# Substitutions in a nanobody against a PaaI family thioesterase

The target is a PaaI family thioesterase from Myroides.

Target sequence: MSSRVVSVEKGQVVFELKGEEFHYNLIGSLHGGIISTVLDSAIGCSLLSTLEIGESFTSLDLKVNFLRRITADTPPLTTKTKIIHKGRTTAYLECELLDAEGKLYAHAVSNCMIFR

Starting nanobody, numbered sequentially along its chain: QVKLEESGGGLVQAGRSLRLSCAASEHSSIILSMGWFRQAPGKERESVAVILLASGDTSYADSVKGRFTISRDNAKKTLYLQMNSLKPEDTAVYYCAARLLSPGAVDSWGQGTQVTVSS

Computed backbone of the complex, before any changes:
Amino acid sequence: MSSRVVSVEKGQVVFELKGEEFHYNLIGSLHGGIISTVLDSAIGCSLLSTLEIGESFTSLDLKVNFLRRITADTPPLTTKTKIIHKGRTTAYLECELLDAEGKLYAHAVSNCMIFR
Amino acid sequence: QVKLEESGGGLVQAGRSLRLSCAASEHSSIILSMGWFRQAPGKERESVAVILLASGDTSYADSVKGRFTISRDNAKKTLYLQMNSLKPEDTAVYYCAARLLSPGAVDSWGQGTQVTVSS
Repeated sequence: MSSRVVSVEKGQVVFELKGEEFHYNLIGSLHGGIISTVLDSAIGCSLLSTLEIGESFTSLDLKVNFLRRITADTPPLTTKTKIIHKGRTTAYLECELLDAEGKLYAHAVSNCMIFR
Repeated sequence: QVKLEESGGGLVQAGRSLRLSCAASEHSSIILSMGWFRQAPGKERESVAVILLASGDTSYADSVKGRFTISRDNAKKTLYLQMNSLKPEDTAVYYCAARLLSPGAVDSWGQGTQVTVSS
């Protein structure tokens, strides 16, 4: 996986995605599954950073919108996660995949269930 | 995987101190938080102290505030619990735990170290 964690704060775990040749399809675009995995990881880790040791969660859904093509020439992208709602048993999050100028390459939302 | 190994437990008189250590093996995993938990016979395991690794923020159970201090070294490979002014009610098996950066909420637990506080 060509992603790594670049910062960790409560409610915001930021991943960086750099293009790697073996992640691209035959036309040079990054596979949607890879993009989806990065967004899911950022959402899950960001929610997890707000939970206590011993608490867990599961994703109930994940919807990803692929908005700009990602190629080997695309500059490094980072995730920006927002906890839209967090209750005792449920959470709703969104995540954007952005370049340094704020261009939006992909967007995801996810409903999660929290287990205590 | 992160392997956690506690040490520093033992028998101690009330009013004295102990320092528990927890060595984390490894590795490529990023740890979000670490903590000390304890379980006395017949009771449920309870949180004693937790530290958030990114911010350094700490939290403590009310029963230990002002007496116990959680910390870790500069290399961030060893977690400590300084236990001062020990009371018989602090008698328990103490566990080190770590919450790993994983979408699946993976926690690692040590095997525990016994602390016995005599009157």

All structures and effects on binding described here come from computation, not from experiment.

(1) The first candidate combines M34F in CDR1 with P103Q in CDR3, and predicted affinity decreases. In the starting nanobody, Met34 only grazes target Ile53, while Pro103 rests against target Cys45. The candidate cannot be placed reliably on the target, so its contacts are unknown. Removing proline may loosen the loop, or phenylalanine may crowd its neighbours, but the two effects cannot be separated. The starting design is kept.

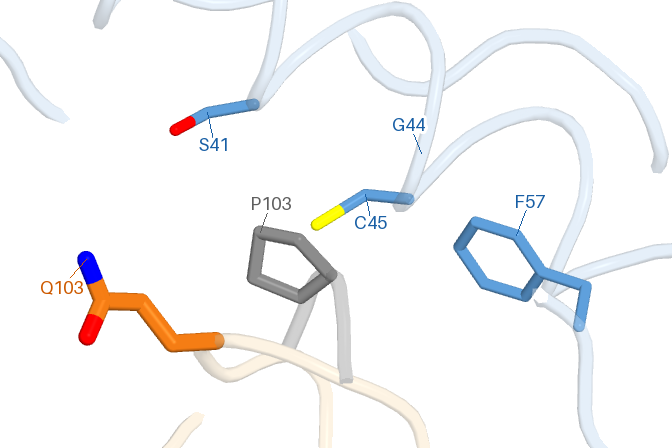
P103Q overlaid on the earlier pose, with the old side chain gray, the new one orange and target Ser41, Gly44, Cys45 and Phe57 blue. Here and below, any dashes link polar atoms that lie close in one sampled model; the text goes by what most predictions agree on, which may be fewer bonds.

(2) The CDR3 substitution V106I leaves predicted affinity essentially unchanged. Neither valine nor isoleucine makes a lasting contact with the target here, so the extra carbon probably has no target surface to cover. The substitution is not adopted.

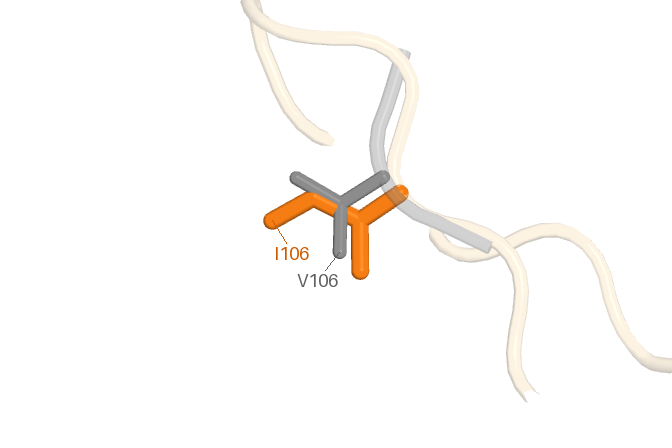
V106I in the nanobody, with no target residue near enough to draw.

(3) R99N, also in CDR3, gives a large predicted loss. Nanobody Arg99 lies against target Leu48 and Ile53 and hydrogen-bonds to the backbone of Glu52 and Glu55 in a target loop. With asparagine, no dependable model of the complex emerges. Although asparagine can donate hydrogen bonds, it is uncharged and probably too short to reach the same backbone atoms. Arg99 stays.

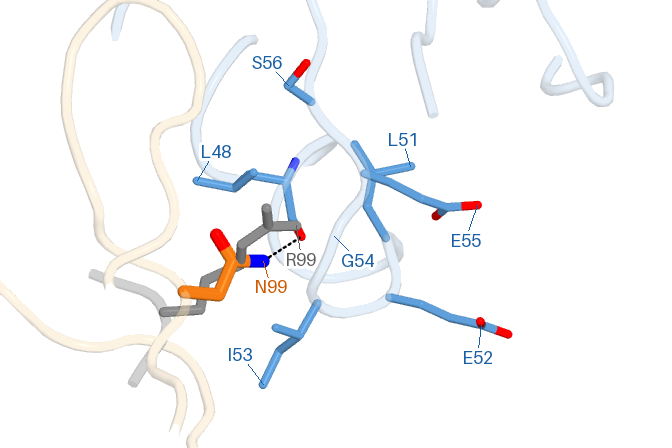
R99N beside target Leu48 and the stretch from Leu51 to Ser56.

(4) With S33E in CDR1 and V106L in CDR3, predicted affinity is much lower. Nanobody Ser33 lightly touches target Ile53, and Val106 has no regular partner on the target. The candidate's binding geometry is uncertain. One possibility is that the new glutamate is repelled by target Glu52, next to Ile53, although the leucine could also contribute. Both substitutions are dropped.

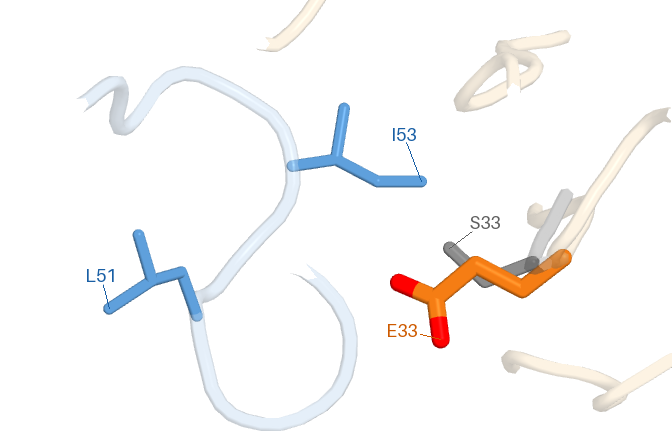
S33E with target Leu51 and Ile53.

(5) Pairing P103F with D107E, both in CDR3, brings a large predicted loss. Nanobody Pro103 contacts target Cys45, while Asp107 sits against target Ile53 and hydrogen-bonds to the backbone of Gly54. No trustworthy pose shows what replaces these contacts. Phenylalanine may be too bulky, or the extra methylene of glutamate may carry the carboxylate past its partner. Neither is retained.

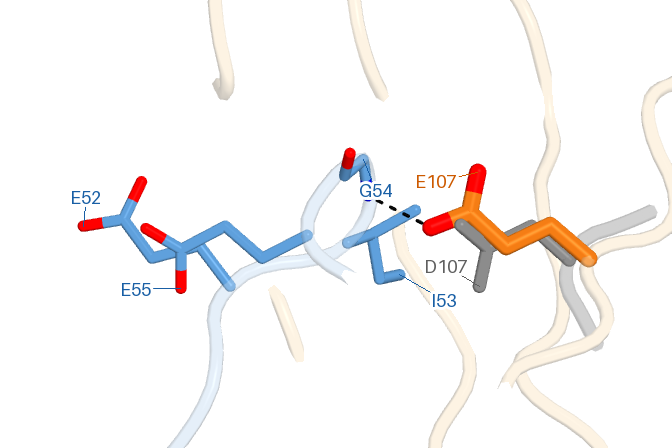
D107E beside target Glu52, Ile53, Gly54 and Glu55.

(6) This candidate carries S33Y in CDR1 and R99V in CDR3, and predicted affinity decreases sharply. Its position on the target is unresolved. A valine side chain cannot reproduce the hydrogen bonds from nanobody Arg99 to target Glu52 and Glu55, and tyrosine needs much more room than serine near target Ile53. Candidate 3 suggests that shortening residue 99 could be enough, but the tyrosine's share is unknown. The starting design remains the best design so far.

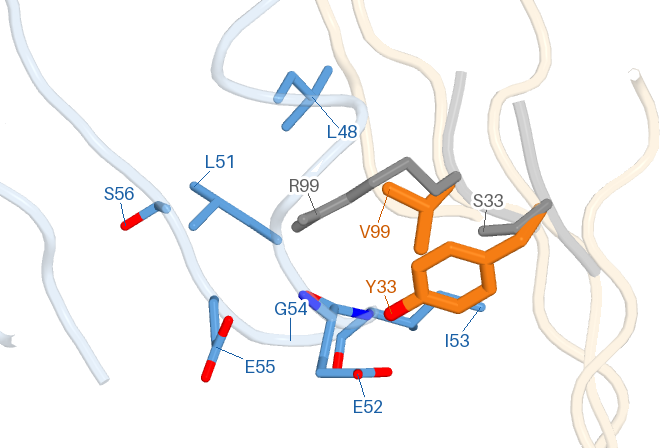
R99V and S33Y overlaid on the earlier pose, with target Leu48 and Leu51 through Ser56.

(7) For D107N alone, predicted affinity is far lower. Asparagine is nearly the same size as aspartate, but exchanges the negative carboxylate for a neutral amide. The candidate has no reliable pose, so the explanation rests on the old contacts: the charged group may be the better hydrogen-bond acceptor for the backbone of target Gly54, and may thereby hold CDR3 against target Ile53. Asp107 is kept.

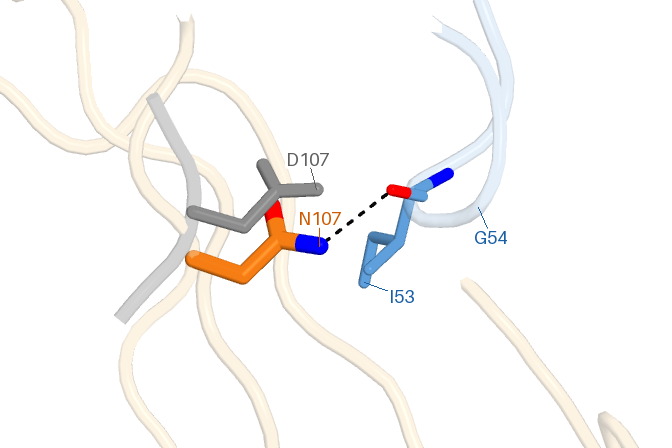
D107N with target Ile53 and Gly54.

(8) L32F in CDR1 and V106A in CDR3 together give a predicted gain. Nanobody Leu32 contacts Leu48 and Ser49 on a target helix; Phe32 keeps Ser49 and exchanges Leu48 for Val8 on a target strand. The broad aromatic ring plausibly spans helix and strand better. Ala106, like the valine before it, has no steady contact.

Elsewhere, nanobody Arg99 adds a hydrogen bond to the backbone of target Leu51, Leu101 trades target Val5 for Val8, and Ala105 loses touch with target Ser56. This comparison alone cannot divide the credit, and both substitutions are carried forward in the best design so far.

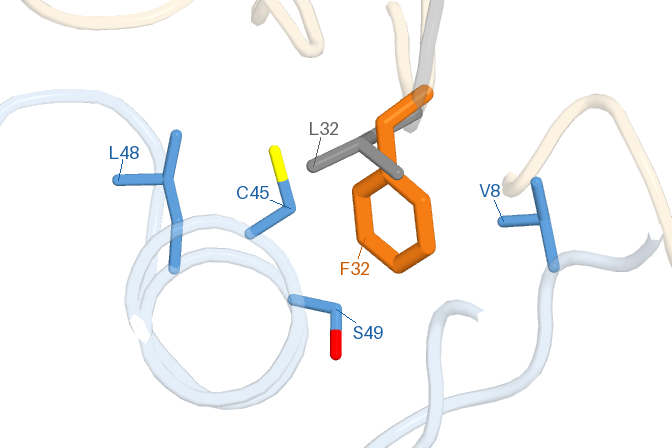
L32F among target Val8, Cys45, Leu48 and Ser49.

(9) Combining A54L in CDR2 with R99F in CDR3 produces a large predicted loss. Nanobody Ala54 just brushes target Val8, whereas Arg99 now bonds to the backbone of target Leu51, Glu52 and Glu55. The candidate yields no convincing complex. The phenyl ring cannot donate those hydrogen bonds, which is a likely cause, though crowding by Leu54 cannot be excluded. The pair is set aside.

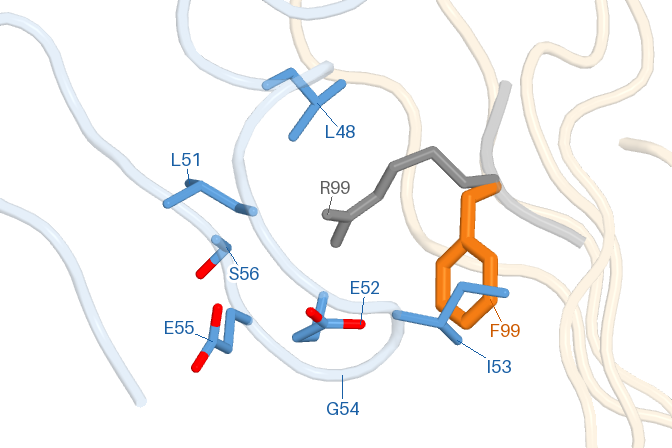
R99F overlaid on the earlier pose, with target Leu48 and Leu51 through Ser56.

(10) When F32I and G35S are made together in CDR1, predicted affinity decreases greatly. Nanobody Phe32 contacts target Val8 and Ser49, and Gly35 lies at the edge of target Ile53. The new contacts cannot be assigned with confidence. Isoleucine may fail to cover the surface that the ring covers, and serine may need space that glycine does not. Neither substitution is kept.

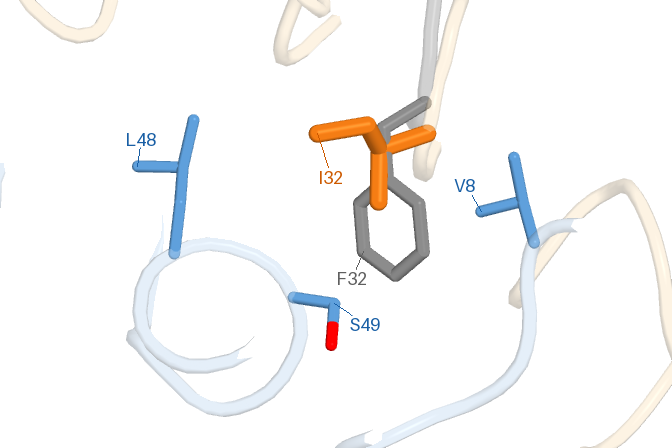
F32I with target Val8, Leu48 and Ser49.

(11) F32L restores the original leucine while leaving Ala106 in place, and predicted affinity is lower. Nanobody Leu32 returns to target Leu48 and Ser49, and both it and nanobody Leu101 lose contact with target Val8. This single substitution isolates position 32 and points to phenylalanine as the source of the predicted gain in candidate 8, perhaps through better burial of Val8. Phe32 stays.

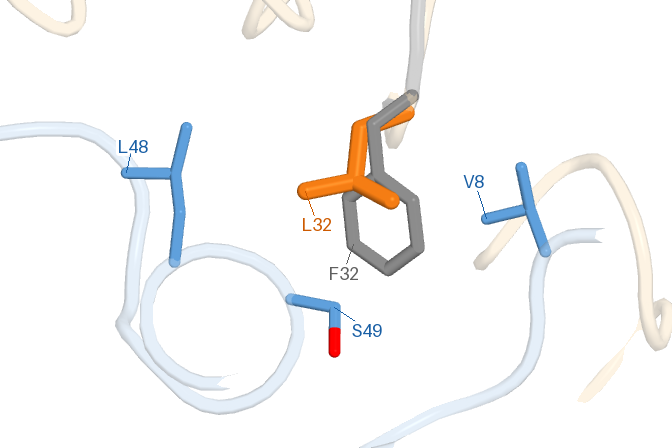
F32L with target Val8, Leu48 and Ser49.

(12) A54V in CDR2 makes no appreciable difference to predicted affinity. Valine settles against target Val8, which alanine only skims. The added nonpolar contact brings no evident benefit, a reminder that touching more of the target need not improve a design. Ala54 is retained.

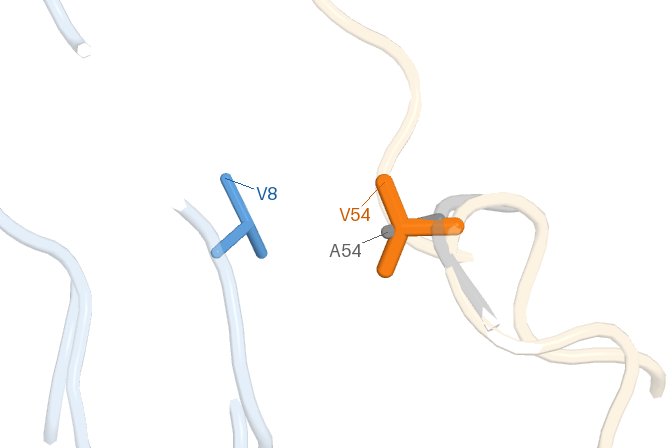
A54V beside target Val8.

(13) With R99K in CDR3, predicted affinity increases greatly. Lysine keeps the hydrogen bonds to the backbone of target Glu52 and Glu55, but not the one to Leu51. It also leaves target Leu48 and lies along Leu51, Glu52 and Ile53. Both side chains are long and positive, so the compact ammonium group may simply fit this loop better than the broad guanidinium does. The contacts alone do not explain the size of the effect. Lys99 joins Phe32 and Ala106 in the best design so far.

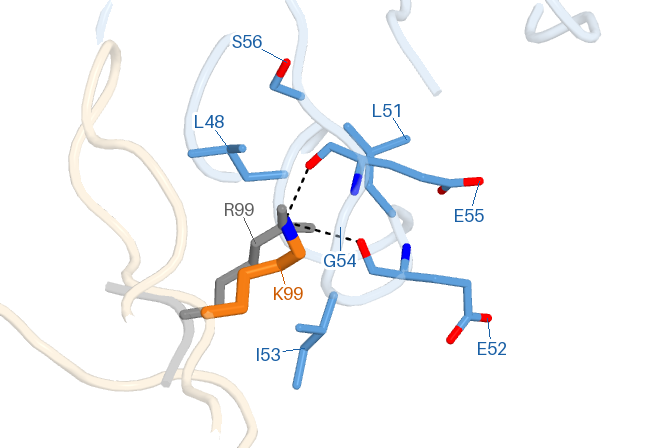
R99K beside target Leu48 and the stretch from Leu51 to Ser56.

(14) S33R in CDR1 with A97S in CDR3 results in a large predicted loss. Both new residues press against target Ile53, which their predecessors scarcely reach. Nanobody Arg33 also forms a salt bridge with target Glu52 and hydrogen-bonds to the backbone of Ser49 and Leu51, while nanobody Leu101 gains target Leu48. However, Arg33 brings its positive charge close to target Lys10. That repulsion, or the cost of stripping water from the new polar groups, may outweigh the added contacts. Both substitutions are discarded.

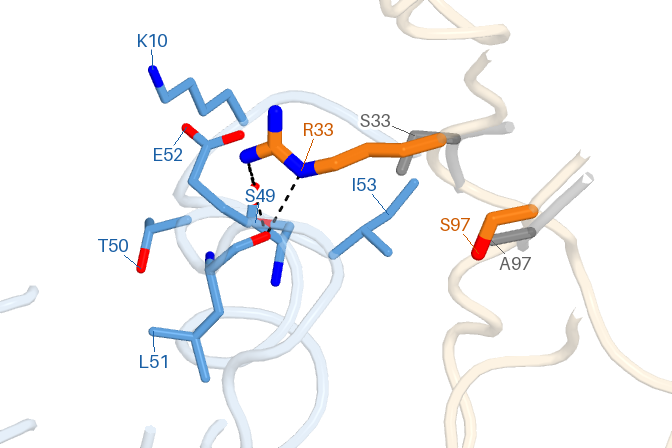
S33R and A97S with target Lys10 and Ser49 through Ile53.

(15) A candidate with F32T in CDR1 and L101F in CDR3 has much lower predicted affinity. In the best design so far, Phe32 meets target Val8, Lys10 and Ser49, and Leu101 nestles among target Val8, Val13, Cys45 and Ser49. The candidate has no well-defined placement. Threonine probably covers less of this largely nonpolar patch, while phenylalanine may overfill the space that leucine occupies. Either could be responsible, and neither is adopted.

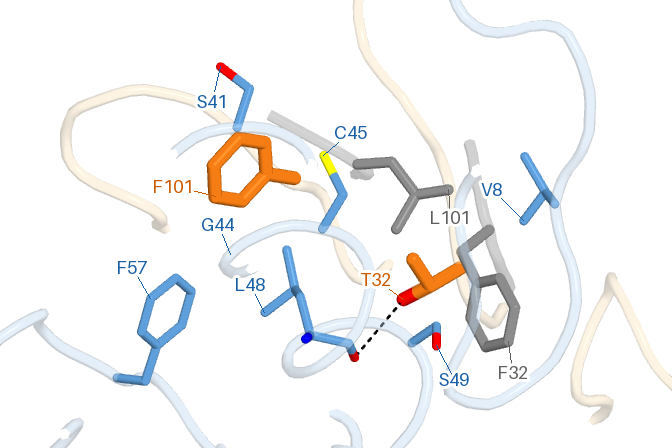
L101F and F32T with target residues including Val8, Cys45, Leu48 and Ser49.

(16) G35P in CDR1 leads to a predicted loss. Proline makes fuller contact with target Ile53 than glycine does, and nanobody Lys99, Leu101 and Pro103 all gain contact with target Leu48. These additions do not account for the outcome. Proline restricts the backbone and removes an amide hydrogen, so the cost may lie within the nanobody's own fold. Gly35 is kept.

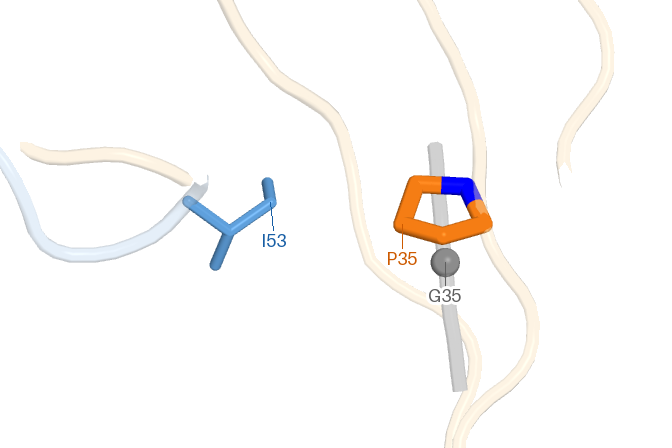
G35P beside target Ile53.

(17) With F32V in CDR1 and A54G in CDR2, predicted affinity decreases. Nanobody Val32 keeps target Ser49 but no longer reaches Val8 or Lys10, and Gly54, like alanine, has only a glancing contact with target Val8. Nanobody Pro103 gains target Leu48 and Phe57. Loss of the ring is the likelier cause, in line with candidate 11, although the glycine's effect is not isolated. Neither substitution is carried forward.

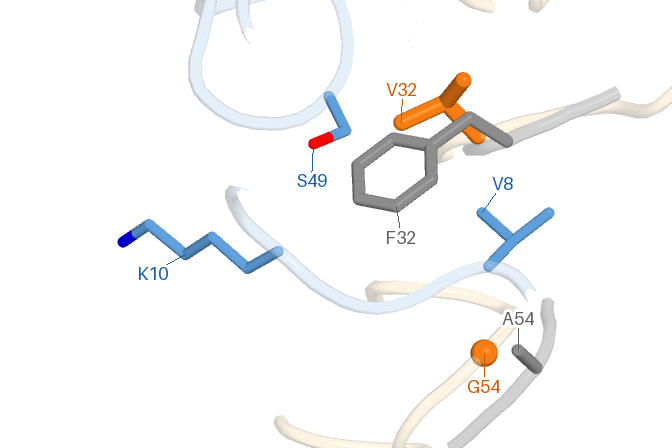
F32V and A54G with target Val8, Lys10 and Ser49.

The best design overall is candidate 13, which carries L32F, R99K and V106A and has much higher predicted affinity than the starting nanobody.

Final sequence: QVKLEESGGGLVQAGRSLRLSCAASEHSSIIFSMGWFRQAPGKERESVAVILLASGDTSYADSVKGRFTISRDNAKKTLYLQMNSLKPEDTAVYYCAAKLLSPGAADSWGQGTQVTVSS

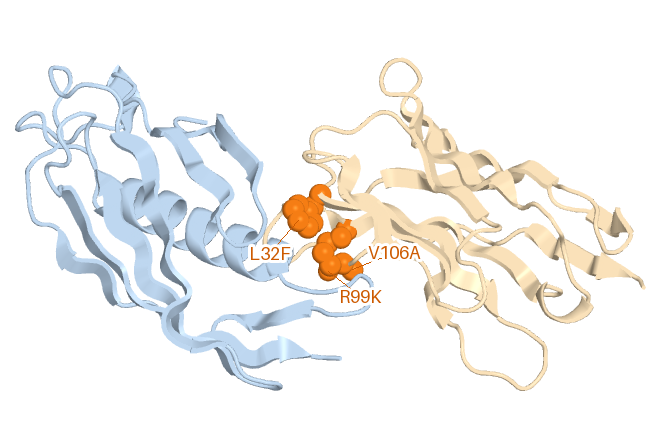
The final complex, with the target pale blue, the nanobody pale orange and the side chains changed by L32F, R99K and V106A as orange spheres.

The predictions favor a binder that engages two neighbouring surfaces. The first is the target loop from Leu51 to Glu55, which offers backbone hydrogen bonds around the nonpolar Ile53. Here nanobody position 99 does best with a long, positive side chain, lysine well ahead of arginine, and position 107 with aspartate, which bonds to target Gly54. Framework residues Phe37 and Trp109 also flank target Ile53, though no alternatives to them are tested.

The second is the mostly nonpolar patch where target strand residues Val5, Val8 and Val13 adjoin helix residues Ser41, Cys45 and Ser49. The favored design covers it with an aromatic ring at nanobody position 32, together with Ile30, Leu101 and Pro103. The preference for Phe32 over leucine is shown directly, whereas Leu101 and Pro103 are varied only alongside other substitutions.

The predictions argue against asparagine at nanobody position 99 or 107 and proline at 35. Less certainly, because the evidence comes from pairs, they also disfavor nonpolar residues at 99 and large or charged residues at 33. Small nonpolar changes at 54 and 106 appear to matter little. Added contacts alone do not raise predicted affinity; the favored side chains seem to be those whose length, shape and charge suit the surface they meet.